# Mutating a minibinder against a Campylobacter fetus thioredoxin-related protein

The starting design is a 71-residue minibinder that rests helices 1 and 3 against a thioredoxin-related protein from Campylobacter fetus. All structures and binding effects here are computed, not measured.

Target: MRKSIISRLLMFFVFATNMFAFEKPIFLLLYTDTCPHCQSFLNNTMSDISVKNILSNFEVEAINVNKQQYVPYDIDFTGTVPSIHLLDSNHVQMANTLTGNIPAQELVPALNKFLNLYSQYRSSVK

Starting design: QILSPSEQAERAYEVMKSLYDQFLKLANPEQAETLDSLFERYVKAYKEGDREEAKKLRRELWNEFFKIQDN

Predicted structure:
Amino acid sequence: MRKSIISRLLMFFVFATNMFAFEKPIFLLLYTDTCPHCQSFLNNTMSDISVKNILSNFEVEAINVNKQQYVPYDIDFTGTVPSIHLLDSNHVQMANTLTGNIPAQELVPALNKFLNLYSQYRSSVK
Amino acid sequence: QILSPSEQAERAYEVMKSLYDQFLKLANPEQAETLDSLFERYVKAYKEGDREEAKKLRRELWNEFFKIQDN
Repeated sequence: MRKSIISRLLMFFVFATNMFAFEKPIFLLLYTDTCPHCQSFLNNTMSDISVKNILSNFEVEAINVNKQQYVPYDIDFTGTVPSIHLLDSNHVQMANTLTGNIPAQELVPALNKFLNLYSQYRSSVK
Repeated sequence: QILSPSEQAERAYEVMKSLYDQFLKLANPEQAETLDSLFERYVKAYKEGDREEAKKLRRELWNEFFKIQDN
């Protein structure tokens, strides 16, 4: 009986602390159909299990810049694709743009550094 | 929702101000001087509507935040 109650309280406490978690940041990918680096990035890096795991902390968005009339956000896009923009929940860019066919072993640490910065930001918003 | 250009600039300023305040607490004295200089120039560019200079200074501020994060 006591072990069951403690187990339920621990599960509730973990759930309650997760309920105070901040809104997820946005991982925005800009790409084109005719970009070989974009195909490699989508097929290899974005398929990597470590990348998928860390991206579960993000809302993931993708825009094919050849098929959209314009990018509707004020982001630091230089025209080079693939282009990765790390945004807050209101689509405000919060870190340097990442460009090119970035391998998973480089992307995961970069996303971890961003999530730490995002945590600092969200801890100051009241 | 899509923010107007002025609303996006204001939101970007609010984000940068919040990060600046937080990272200033973590910075060593040399880093704090760098942050203060960059942020002052960023605020000036933002208030003057110099969008490209504001973007450049945001890049420099982000680089400095990541350095301080590595302290």

On binder helix 1, V15 and L19 cover target M94, L117 and Y121. On helix 3, W62 and F66 lie against target Q93 to N96, K113 and L117. Salt bridges flank this patch: binder R51, K55 and R59 pair with an acidic target loop carrying D74 and D76, and binder D70 pairs with target K113. Below, residues belong to the binder unless marked as the target's.

## Q22W + F23W

On helix 1, Q22 rests on target S124 and F23 on target Q120. What Q22W + F23W produces is much weaker predicted binding. W22 shifts to target Q120, while W23 only grazes the surface. Adjacent indoles may be too bulky here. The start remains the running best.

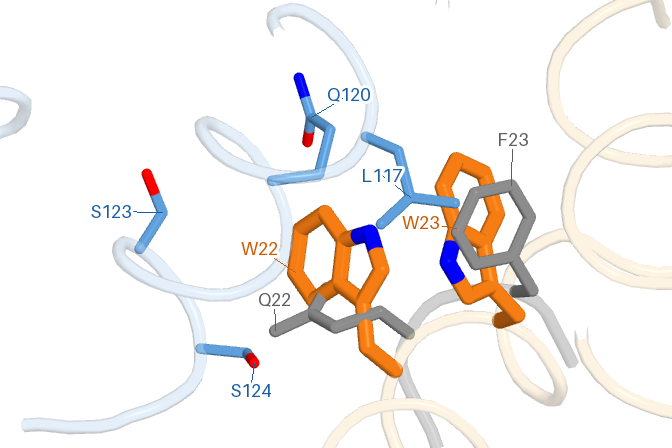
Q22W + F23W near target L117, Q120, S123 and S124, with old side chains gray, new ones orange and target residues blue. These views use one predicted model apiece and draw its polar contacts as dashes; the text counts only contacts that most of the models share.

## Q69N

Q69, late in helix 3, skims target K113, N116 and L117. The modelled grip of the Q69N variant loosens. N69 hydrogen-bonds to target Q120, but W62 loses its contact with target Q93 and its bond to the target M94 backbone. The shorter amide may gain its partner at the expense of the fit elsewhere.

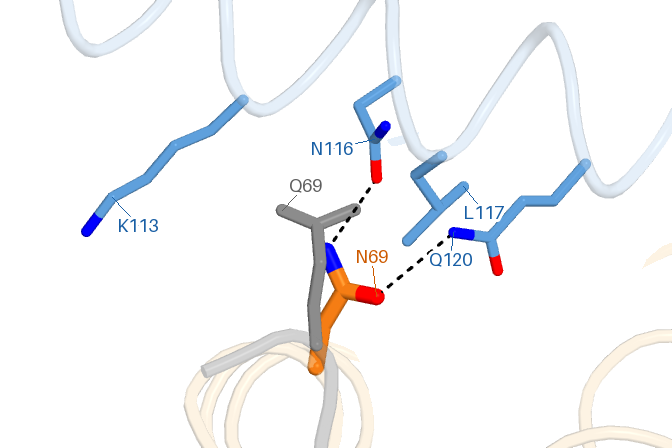
Q69N beside target K113, N116, L117 and Q120.

## V15T + W62F

V15 touches target M94 and Y121; W62 spans target Q93 to N96 and bonds to the backbone there. The pair probably leaves the binder holding less tightly, by prediction. T15 adds a hydrogen bond to target Y121, while F62 gives up target Q93 and the backbone bond. Burying a hydroxyl may be costly, but either mutation could be responsible.

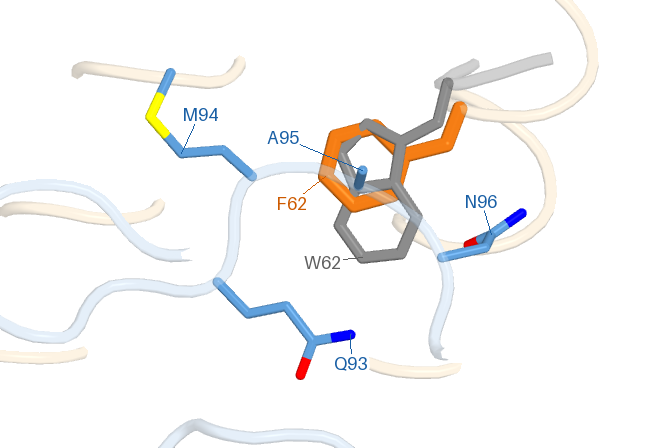
W62F beside target Q93, M94, A95 and N96.

## Q22S + R59L

Q22 meets target S124, and R59 pairs with target D76. Together these mutations produce much weaker computed binding. S22 hardly reaches its partner, and L59 lies against target D76, Q93 and A95. Lost reach and a lost salt bridge are both plausible causes.

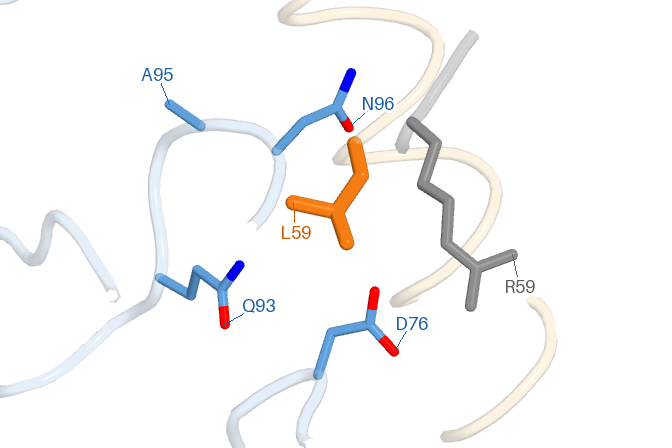
R59L beside target D76, Q93, A95 and N96.

## K55R + Q69R

K55 pairs with target D74 and bonds to the target I75 backbone; Q69 brushes the target helix. The variant's predicted grip loosens sharply. No reliable placement emerges, so contacts cannot explain the loss.

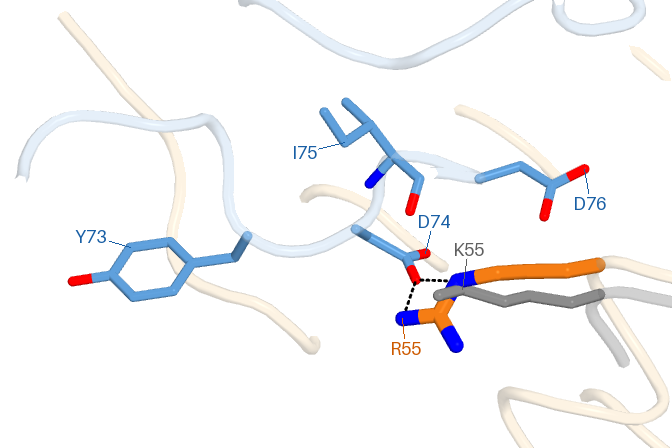
K55R beside target Y73, D74, I75 and D76.

## S18V + W62F

S18, on helix 1, touches target Y121 and hydrogen-bonds to target S124; W62 covers target Q93 to N96. In the model, S18V + W62F leaves the binder holding more tightly, and it becomes the running best.

V18 nestles against target Y121 and V125, and F62 retains target M94, A95 and N96. Since W62F also appeared in a weaker variant, valine's nonpolar fit is an attractive explanation, though neither mutation is tested alone.

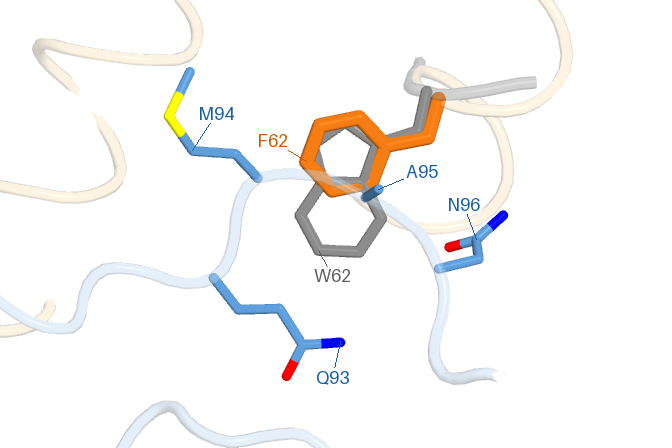
W62F with target Q93, M94, A95 and N96.

## Q1I

Q1, in the N-terminal loop, has no lasting target contact. What Q1I produces is essentially unaltered predicted binding. I1 also finds no steady partner, which likely explains the indifference. The mutation is not kept.

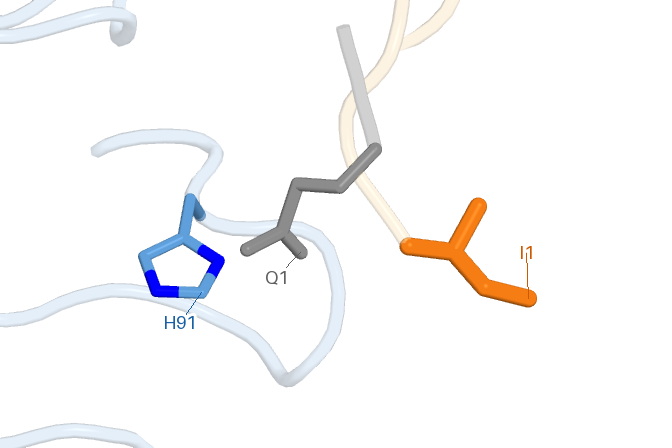
Q1I with target H91.

## Q1N + L26Q

Q1 is free of the target, and L26 on helix 1 just reaches target Q120. The computed grip of this variant tightens, and both mutations join the running best.

N1 stays unengaged, while Q26 hydrogen-bonds to target Q120. Q69 also settles against target N116 and L117. An amide probably suits this polar edge better than leucine, although a contribution from N1 cannot be excluded.

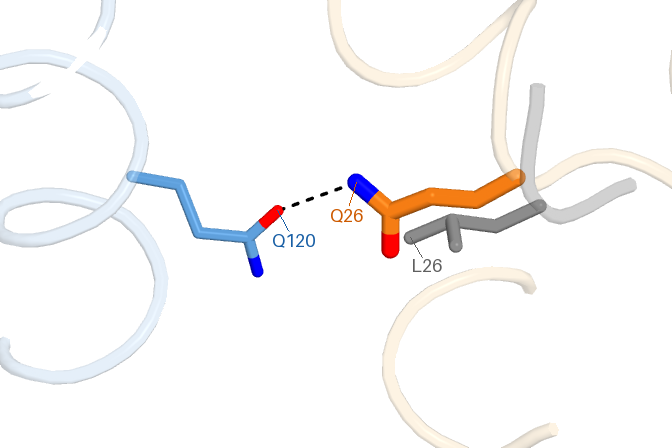
L26Q beside target Q120.

## F66Y + Q69R

F66 sits among target A95, K113, F114 and L117. Q69 now bonds to target Q120 and the backbone of target K113 and L117. The pair is expected to leave the binder holding far less tightly. The pose is uncertain. A hydroxyl may fit poorly in the largely nonpolar pocket, and Q69R is suspect because both variants carrying it lose a defined pose.

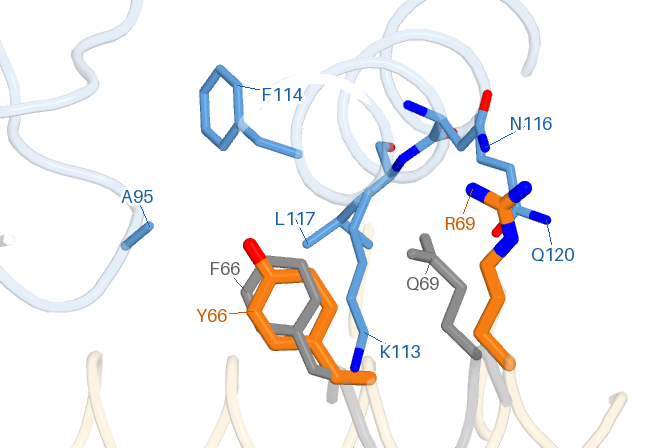
F66Y + Q69R among target A95, K113, F114, N116, L117 and Q120.

## Q26E + F62V

Q26 bonds to target Q120, and F62 covers target M94, A95 and N96. The result is much weaker predicted binding. E26 loses the hydrogen bond, and V62 no longer reaches target M94. Valine may be too small to replace the ring, but the effects are not separated.

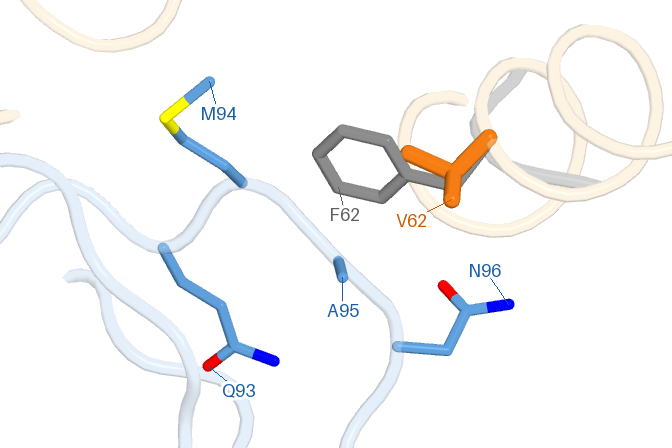
F62V beside target Q93, M94, A95 and N96.

## V18L + R59Q

V18 contacts target Y121 and V125, while R59 pairs with target D76. The modelled grip loosens greatly. L18 keeps those neighbours and adds target S124. Q59 reduces the salt bridge to a hydrogen bond, and R51 loses target D74. Poorer charge pairing seems likely to matter, though leucine could also crowd its site.

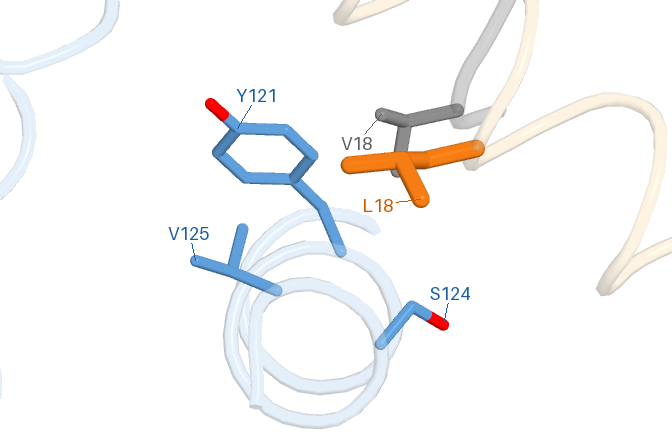
V18L beside target Y121, S124 and V125.

## R58E + R59K

In the running best, R58 and R59 on helix 3 form salt bridges with target D74 and D76, respectively. By prediction, these mutations leave the binder attached far less tightly. No dependable pose is found. K59 preserves its charge, but E58 plausibly repels the acidic loop.

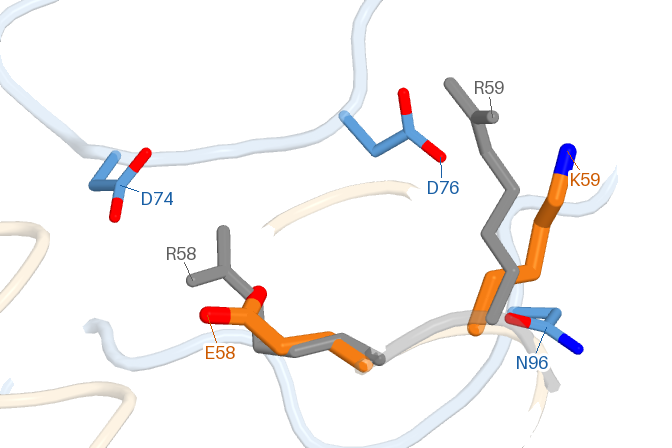
R58E + R59K, laid onto the earlier design's pose, near target D74, D76 and N96.

## K55D + D70N

K55 lies against target D76, and D70 pairs with target K113. What K55D + D70N produces is much weaker computed binding. The binder cannot be placed with confidence. Chemistry suggests trouble at both ends of the contact: an acid facing acids, and a neutralized partner for the target lysine.

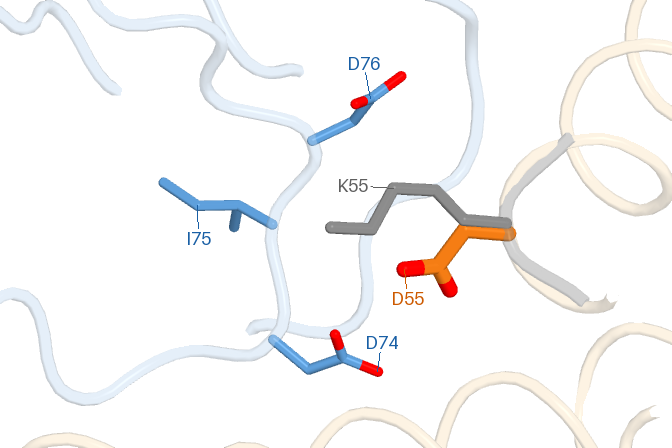
K55D, laid onto the earlier design's pose, near target D74, I75 and D76.

## F23L + K55R

F23 touches target L117, and K55 touches target D76. The predicted grip neither tightens nor loosens appreciably, and the running best stands. L23 makes only glancing contact, while R55 adds a salt bridge to target D74. The changes may cancel, or both may be minor. Tolerance of K55R here adds to the suspicion of Q69R.

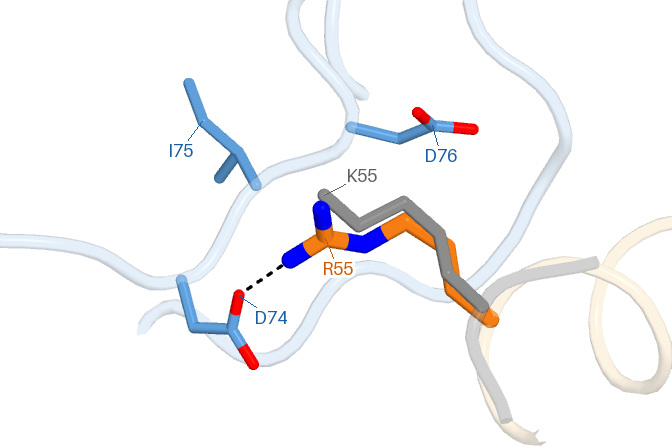
K55R beside target D74, I75 and D76.

## V15Q + V18R

V15 rests on target V92, M94 and Y121, and V18 on target Y121 and V125. The pair is expected to leave the binder holding much less tightly. Both new side chains hydrogen-bond to target Y121, and Q15 also bonds to target D88. However, R18 misses target V125, and R58 loses its salt bridge. The new bonds probably fail to repay the cost of stripping water from polar groups on a nonpolar patch.

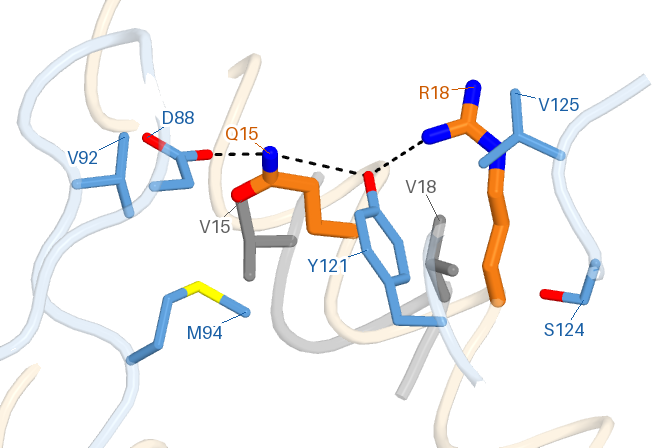
V15Q + V18R among target D88, V92, M94, Y121, S124 and V125.

## A12Y + R58A

A12, on helix 1, grazes target D74 and V92; R58 pairs with target D74. The mutations produce weaker modelled binding. Y12 reaches target D74, V92 and Q93, but A58 disengages and Q69 loses its bond to target Q120. These losses may outweigh the added contact, even with K55 taking over the salt bridge.

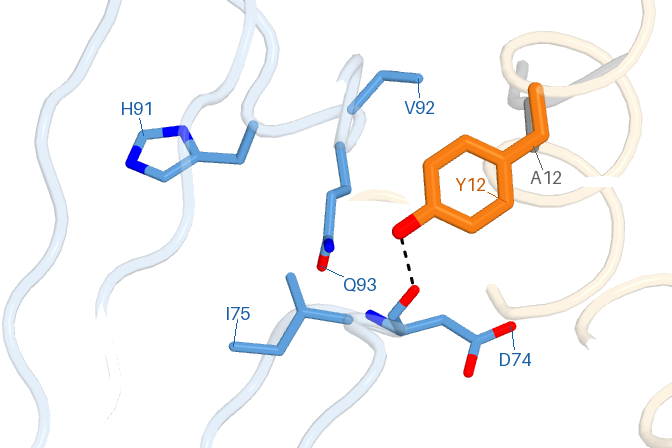
A12Y beside target D74, I75, H91, V92 and Q93.

## V18K + R58K

V18 sits on target Y121 and V125, and R58 reaches target D74. This variant's computed grip loosens. K18 keeps only target Y121, and K58 has no steady partner. Lysine seems to reproduce neither valine's compact nonpolar fit nor arginine's reach.

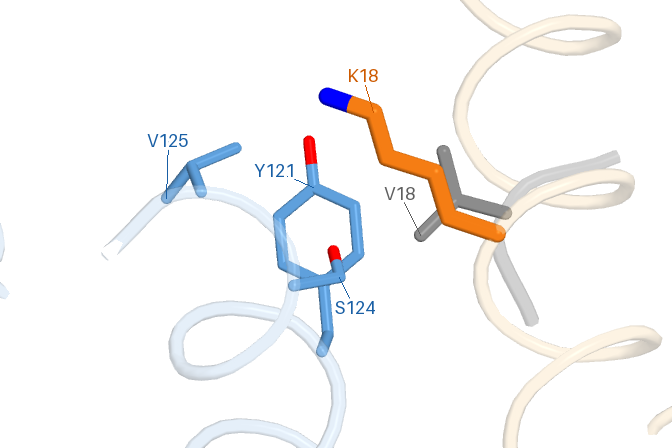
V18K beside target Y121, S124 and V125.

## Q22I

Q22 now hydrogen-bonds to target S124. In the model, Q22I leaves the binder holding more tightly, and it enters the running best. I22 lies across target Q120 and S124, a helical turn apart. The gain belongs to this mutation alone, and snug packing is apparently worth more here than the hydrogen bond.

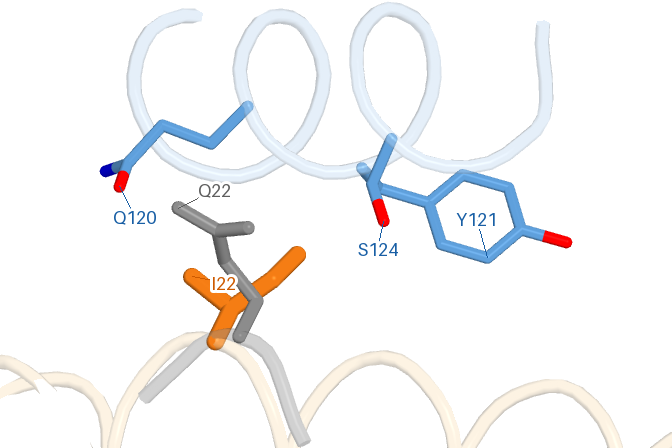
Q22I beside target Q120, Y121 and S124.

## K55M

K55 leans on target D76 without a salt bridge. What K55M produces is about the same predicted binding, and it is not kept. M55 preserves that contact, suggesting that a long neutral chain suffices. R58 loses its bridge to target D74 without evident cost, so that pairing may be dispensable.

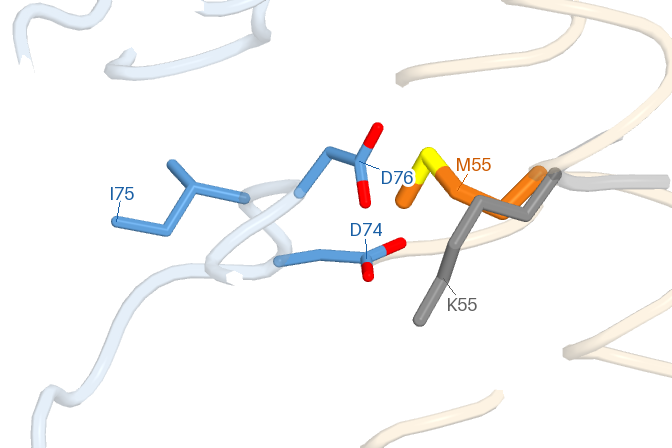
K55M beside target D74, I75 and D76.

## Q1N + S18V + Q22I + L26Q + W62F

The overall best design carries these mutations. Its predicted binding is far better than the start's, and its interface is modelled with confidence.

Final design: NILSPSEQAERAYEVMKVLYDIFLKQANPEQAETLDSLFERYVKAYKEGDREEAKKLRRELFNEFFKIQDN

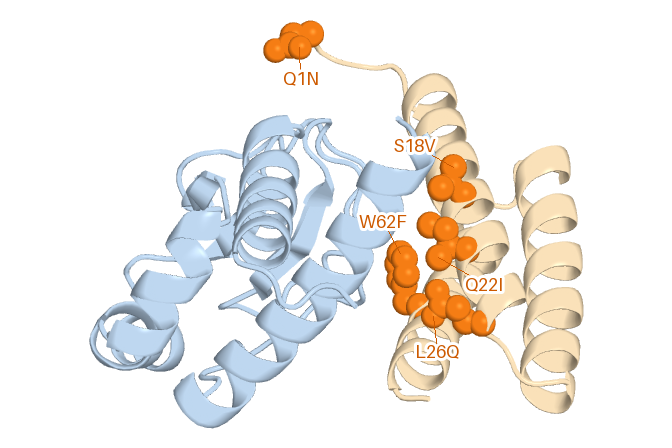
The whole final complex, with the target pale blue, the binder pale orange and side chains that differ from the start as orange spheres.

## What this target wants from a binder

The predictions favor a nonpolar face on helix 1. V15, V18 and L19 cover the patch formed by target M94, L117, Y121 and V125, and I22 extends it over target Q120 and S124. On helix 3, they favor phenylalanine at 62 and 66, against target M94 to N96 and the neighbouring helix.

At the edges, they favor glutamine at 26 and 69 for hydrogen bonds around target Q120, along with complementary charges: R59 at target D76, R58 near target D74, and D70 at target K113. Every variant replacing R59 fares much worse, although each carries a second mutation. Position 1 appears permissive, and 55 accepts lysine, arginine or methionine.

The predictions disfavor acids facing the acidic loop, polar or charged replacements for V15 and V18, paired tryptophans at 22 and 23, valine at 62, tyrosine at 66, and asparagine or arginine at 69. Apart from Q69N, these cautions rest on paired mutations. Extra hydrogen bonds do not by themselves improve predicted binding, least of all on the nonpolar patch.